# A minibinder for a DUF3010 family protein

The target, a DUF3010 family protein from the Rhizobium/Agrobacterium group, poses a problem of mixed chemistry. Its site combines a helix, a neighbouring strand and nearby loops, with greasy side chains lying among hydroxyls and charges. A binder must cover the nonpolar surface without stranding polar groups that would otherwise bond to water.

Target sequence: MRVCGVDIKSKEAIVVICEPSSGAANVVEASTKRIKLDDGADGPALKSMKMAIDSYLHEQNIDVVVIKERATGAMGASGVTFKIEALFQMSHNDVVLVHGNTLRKFTKKNVAGAPAGLNAYQKDAFTSAAWLLNEKGLL

Starting binder, 68 residues in three helices: NDAALEWAFQAKEFLRKNKNKSNTFKIVLRSVRYRIRELERAEKNGEATRSDKKALRYLKKIYREAEQ

Predicted complex (target, then binder):
Amino acid sequence: MRVCGVDIKSKEAIVVICEPSSGAANVVEASTKRIKLDDGADGPALKSMKMAIDSYLHEQNIDVVVIKERATGAMGASGVTFKIEALFQMSHNDVVLVHGNTLRKFTKKNVAGAPAGLNAYQKDAFTSAAWLLNEKGLL
Amino acid sequence: NDAALEWAFQAKEFLRKNKNKSNTFKIVLRSVRYRIRELERAEKNGEATRSDKKALRYLKKIYREAEQ
Repeated sequence: MRVCGVDIKSKEAIVVICEPSSGAANVVEASTKRIKLDDGADGPALKSMKMAIDSYLHEQNIDVVVIKERATGAMGASGVTFKIEALFQMSHNDVVLVHGNTLRKFTKKNVAGAPAGLNAYQKDAFTSAAWLLNEKGLL
Repeated sequence: NDAALEWAFQAKEFLRKNKNKSNTFKIVLRSVRYRIRELERAEKNGEATRSDKKALRYLKKIYREAEQ
């Protein structure tokens, strides 16, 4: 089972691919770490990003996408981030949303941090993917 | 199979219209290269359909033109 964890910030989706190996969530090495929305955030930019997302998820043989839920309200995420979320949801993949509180509880119970060599900005995307693998009993 | 040709057509139009080397352009172009490798393997193994062979020729042309 190959899971793509997604953390959407500003105008980009940070992506980390995980699969279970030896009781741990192993990061699958990929050349793409970020999928970025083109300038303008207009219809053409969304179509371009959709094409890139669909191509990437297919190329990488992703079974499930896990997206960290973003806050709404005065201190919440911009409307653009929800448009990006929708692009993943419109793909052929099953998409699971995970609340930040759930990830925080998961991290506390599973003291093991991100694998060596993972960039700090990838942490939440990794944790989202690892959480789903754990929920399915694969870790 | 019409899905392979349809994707190849969409990739051609996207790469033709997006001459800037944006992040999305690079992702799609890499996916074209990956697809070419998979189709070449299928053809070598005798597993390529007629649509796969058409898509392969089309994708090779697209990739060559996009690298210029």

All structures and changes in binding described here come from computation, not experiment. Each round tests one swap in the binder against the baseline, the leading design at that point.

## The target helix and its neighbouring strand

Round 1. What does V28Y, in the binder's second helix, do?

Prediction: It is expected to destabilize the complex severely. V28 rests against the target's M51 and A52, whereas the tyrosine variant cannot be placed reliably. The ring probably needs more room than this spot offers. V28 stays.

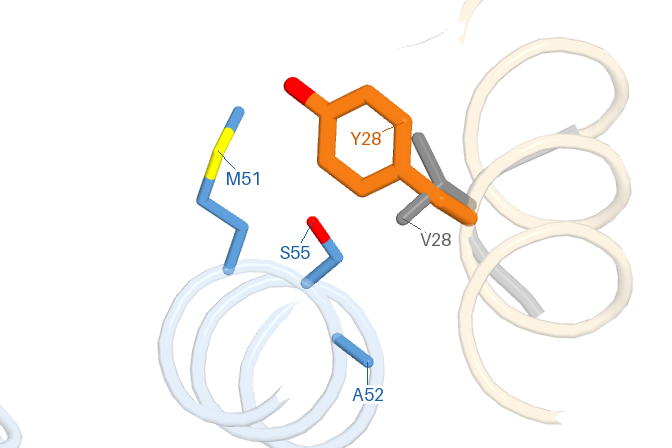
V28Y beside target M51, A52 and S55, with the old side chain gray, the new one orange and target residues blue. These views use one predicted model apiece and draw its polar contacts as dashes; the text follows the consensus of the predictions, so the two can differ.

Round 2. How does Q10V, in the first helix, fare?

Prediction: Computed binding is essentially unchanged. Glutamine and valine both lie against the target's M51, suggesting that this contact needs only some carbon surface. The baseline keeps Q10.

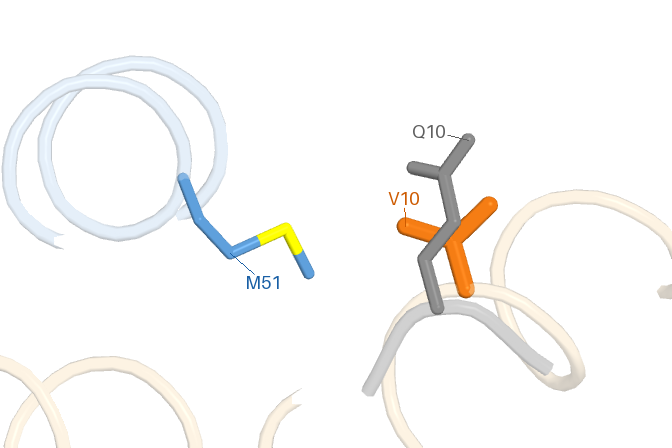
Q10V with target M51.

Round 3. What follows from I27R, in the second helix?

Prediction: The variant is predicted to bind far more weakly. I27 nestles among the target's T32, I35 and A52, bridging strand and helix. Arginine leaves the binding arrangement uncertain, plausibly because a long, charged side chain suits this largely nonpolar hollow poorly. I27 remains.

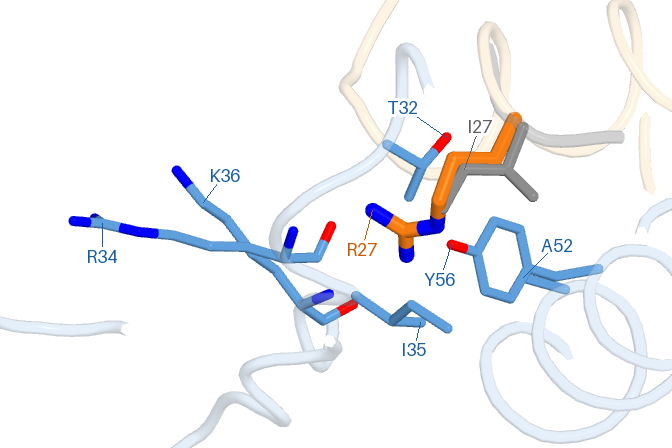
I27R overlaid on the baseline's pose, near target T32, I35, A52 and Y56.

## Along the target helix

Round 4. Does Y34W, farther along the second helix, alter binding?

Prediction: No appreciable change is expected. Both rings lean on the target's E59, and tryptophan adds a hydrogen bond to that residue's backbone. The extra bond brings no evident gain, and Y34 is retained.

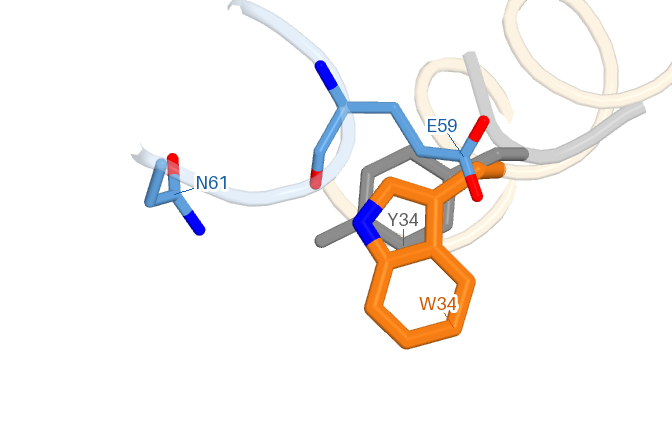
Y34W with target E59 and N61.

Round 5. What about N18H, in the loop after the first helix?

Prediction: Modelled binding holds steady. N18 only grazes the target's S48, while histidine hydrogen-bonds to it. An exposed bond may merely replace one to water. The swap is not adopted.

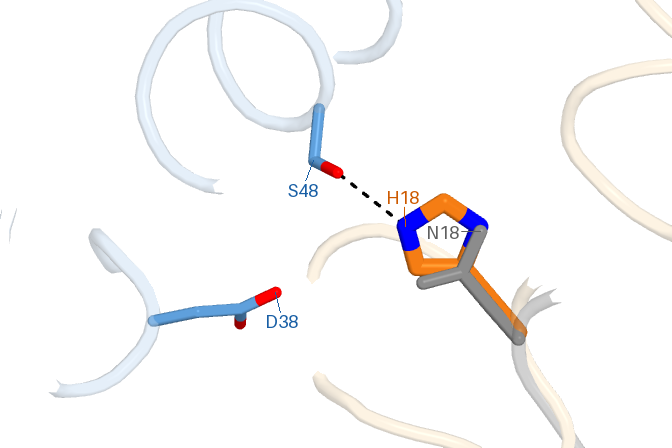
N18H with target D38 and S48.

Round 6. How does V28A compare with the baseline?

Prediction: It is predicted to weaken binding sharply. Valine's contacts with the target's M51 and A52 give way to a complex with no dependable arrangement. Alanine presumably underfills the space that tyrosine overfills, so size appears critical. V28 stays.

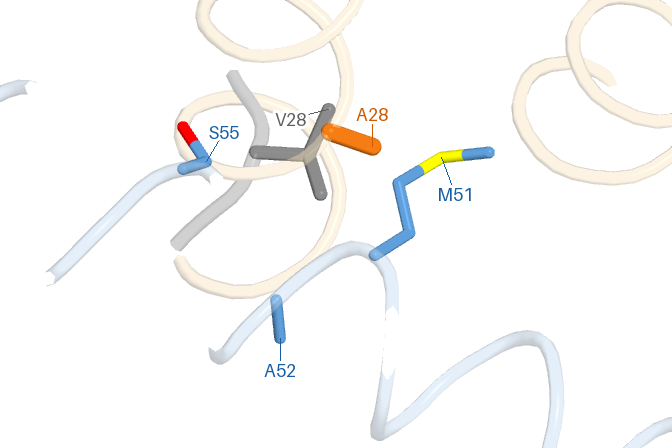
V28A with target M51, A52 and S55.

Round 7. What is the effect of A11E, in the first helix?

Prediction: This swap is expected to destabilize the complex. A11 just brushes the target's M51, and with glutamate the binder has no well-defined placement. A larger, charged group may be hard to accommodate beside the greasy methionine. A11 is kept.

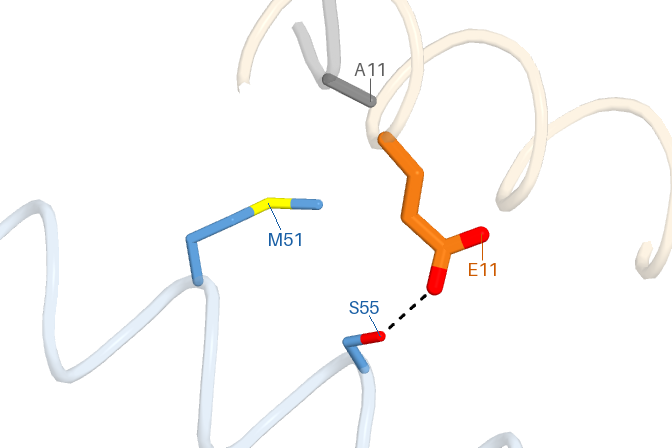
A11E with target M51 and S55.

Round 8. What happens with S31G, in the middle of the second helix?

Prediction: The variant is predicted to bind much more tightly. The binder's S31 hydrogen-bonds to the target's E59, while glycine only skims S55 and E59. New contacts appear farther along: the binder's Y34 meets the target's H58 and hydrogen-bonds to N61, and the binder's E38 hydrogen-bonds to H58.

Glycine usually costs a helix some stability, but removing the side chain may let the two helices settle together, repaying the lost bond. S31G enters the baseline.

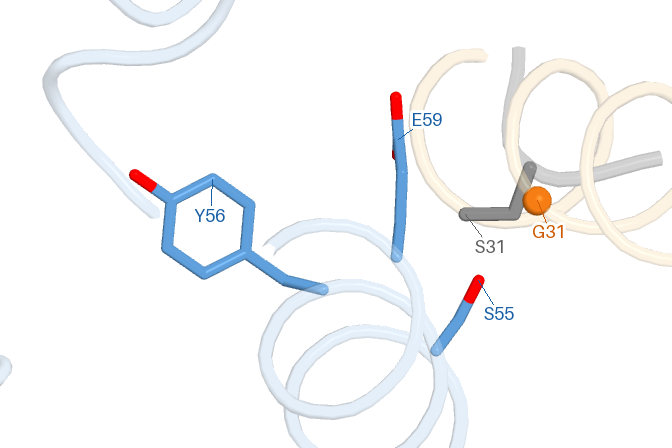
S31G with target S55, Y56 and E59.

## Around the target's A52 and S55

Round 9. How does the new baseline respond to I27S?

Prediction: Serine is predicted to destabilize the complex greatly. I27 contacts the target's T32, I35 and A52, and in this baseline its backbone hydrogen-bonds to S55. The variant yields no trustworthy pose. Small, polar serine probably leaves the hollow unfilled, so I27 remains.

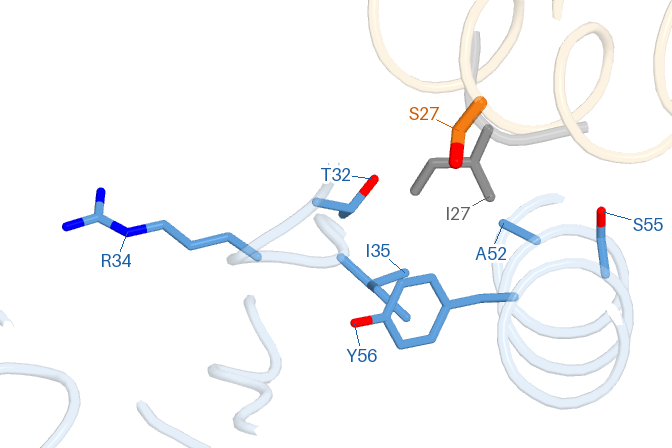
I27S overlaid on the baseline's pose, near target T32, I35, A52 and S55.

Round 10. What does W7Y, in the first helix, do?

Prediction: It is predicted to strengthen binding. W7 lies against the target's M51 and S55, but in this baseline lacks the hydrogen bond to S55 that it made at the start. Tyrosine keeps both contacts and supplies such a bond. A ring tipped with a hydroxyl seems well matched to a methionine beside a serine. W7Y joins S31G in the baseline.

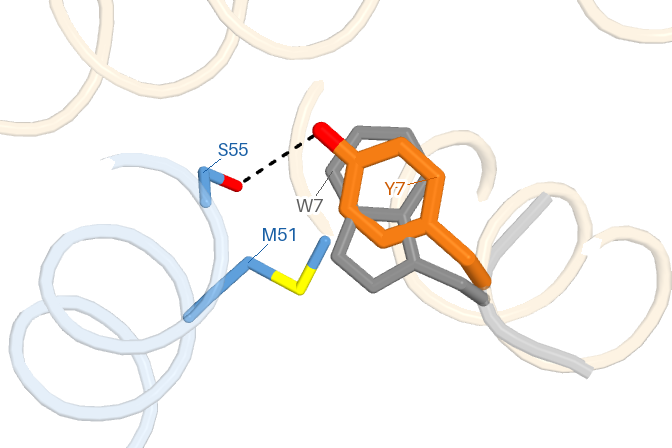
W7Y with target M51 and S55.

## The binder's second and third helices

Round 11. Does E67T, at the end of the third helix, matter?

Prediction: Computed binding stays about level. Neither glutamate nor threonine makes lasting contact with the target, which likely explains the indifference. E67 is kept.

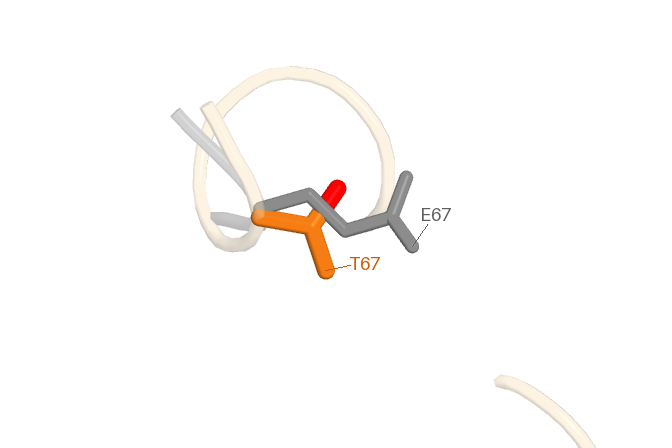
E67T, with no target residue near enough to show.

Round 12. What comes of Y34I?

Prediction: Much weaker binding is expected. The binder's Y34 now lies against the target's H58 and E59 and hydrogen-bonds to N61, whereas isoleucine keeps only the E59 contact. Since tryptophan was tolerated on the starting design, the position seems to favor a long aromatic side chain that can hydrogen-bond. Y34 stays.

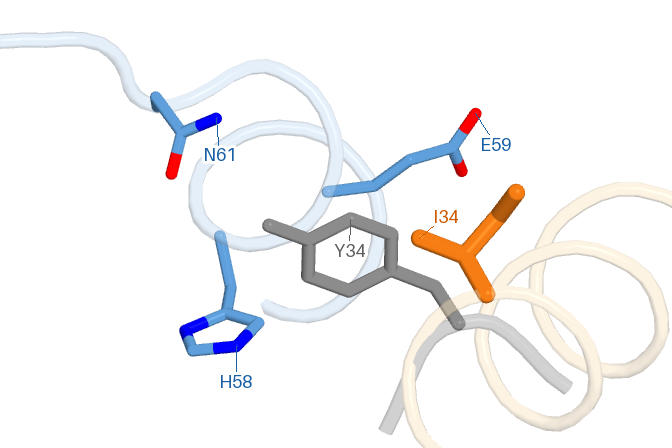
Y34I with target H58, E59 and N61.

Round 13. How does I27L fare?

Prediction: Leucine is predicted to weaken binding. It touches the same target residues as isoleucine, T32, I35 and A52, so the contacts alone do not explain the loss. The two isomers branch differently, and the hollow may be sensitive to shape as well as greasiness. I27 remains.

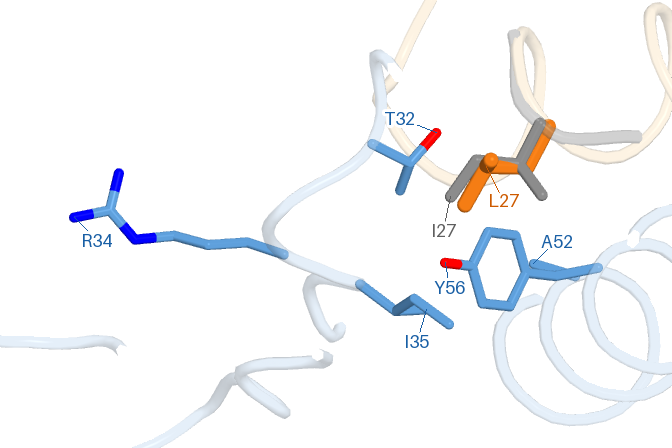
I27L with target T32, I35, A52 and Y56.

## The binder's loops and third helix

Round 14. What does the charge reversal E47K, in the loop before the third helix, do?

Prediction: The complex is modelled as about equally stable. Neither side chain engages the target consistently, so charge here seems to matter little. E47 is retained.

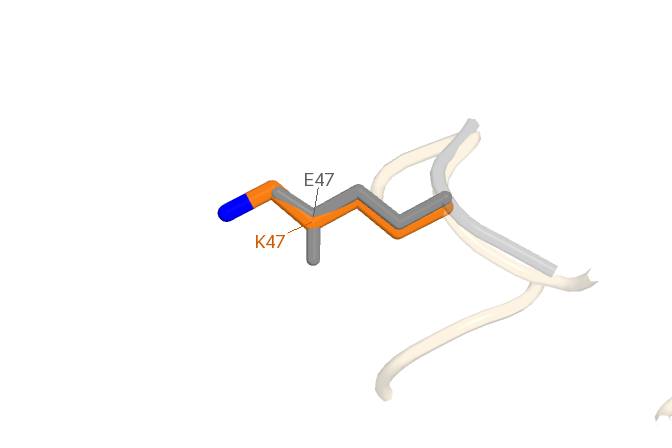
E47K, with no target residue near enough to show.

Round 15. What is the effect of N18L?

Prediction: The variant is predicted to bind more weakly. Asparagine and leucine both only graze the target's D38 and S48, so the contacts offer no clear cause. Given that histidine was neutral earlier, this polar edge may prefer a polar neighbour. N18 stays.

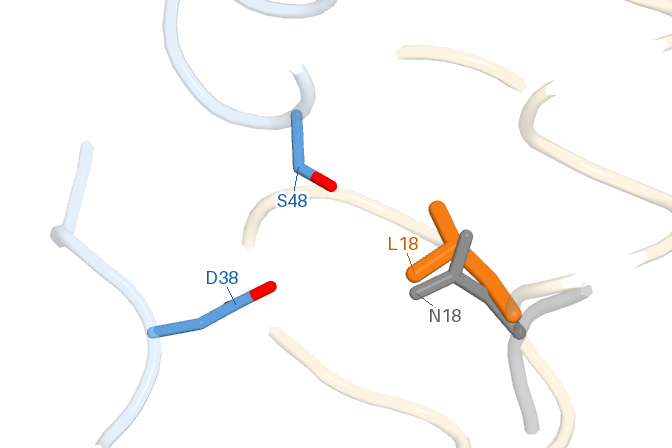
N18L with target D38 and S48.

Round 16. Does K60R, in the third helix, shift binding?

Prediction: No real shift is computed. The swap preserves the positive charge, and neither residue has a persistent partner on the target. K60 is kept.

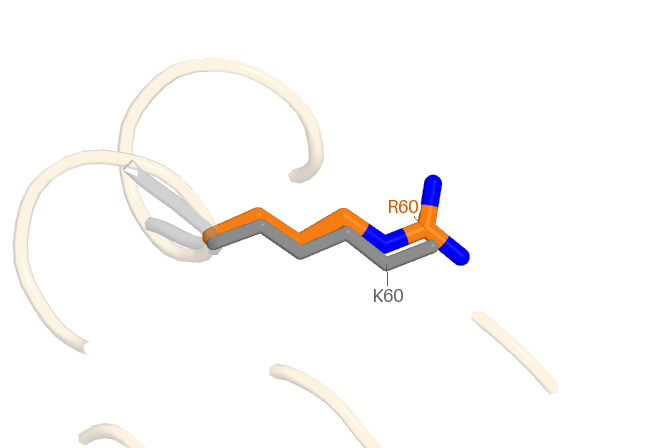
K60R, with no target residue near enough to show.

## What this target asks of a binder

The best design carries W7Y/S31G. Its interface is modelled with confidence, and it is predicted to bind far more tightly than the starting binder.

Final sequence: NDAALEYAFQAKEFLRKNKNKSNTFKIVLRGVRYRIRELERAEKNGEATRSDKKALRYLKKIYREAEQ

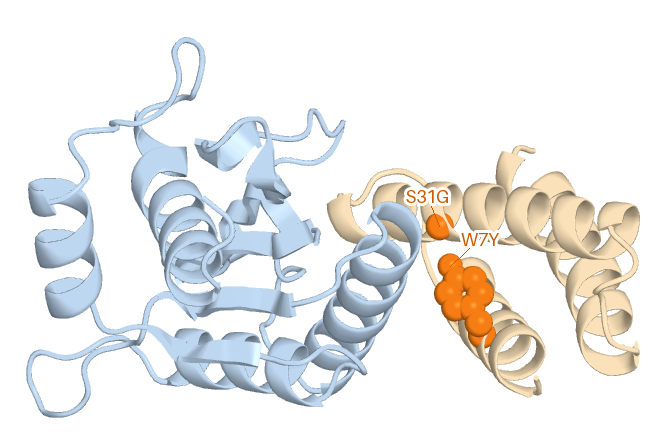
The final complex, with the target pale blue, the binder pale orange and the positions changed by W7Y/S31G as orange spheres.

The predictions favor a closely fitted nonpolar centre: isoleucine at binder position 27, against the target's T32, I35 and A52, and valine at 28, against M51 and A52. At binder position 31 they favor glycine over serine, even at the cost of a hydrogen bond.

Aromatic rings with polar groups suit the flanks. The binder's Y7 covers the target's M51 and bonds to S55, while its Y34 lies along H58 and E59 and bonds to N61.

Several binder residues never swapped here complete the modelled interface. F14 rests on the target's S48 and M51. Hydrogen bonds run from N23 to the backbone of the target's R34 and K36, from T24 to D38, from R30 to T32, and from both R35 and E38 to H58.

Swaps at binder positions 10, 47, 60 and 67 make little computed difference, and an added hydrogen bond does not guarantee a gain. The predictions argue against changing the size, shape or polarity of 27 and 28, placing glutamate at 11 or leucine at 18, and trading the ring at 34 for a short aliphatic side chain.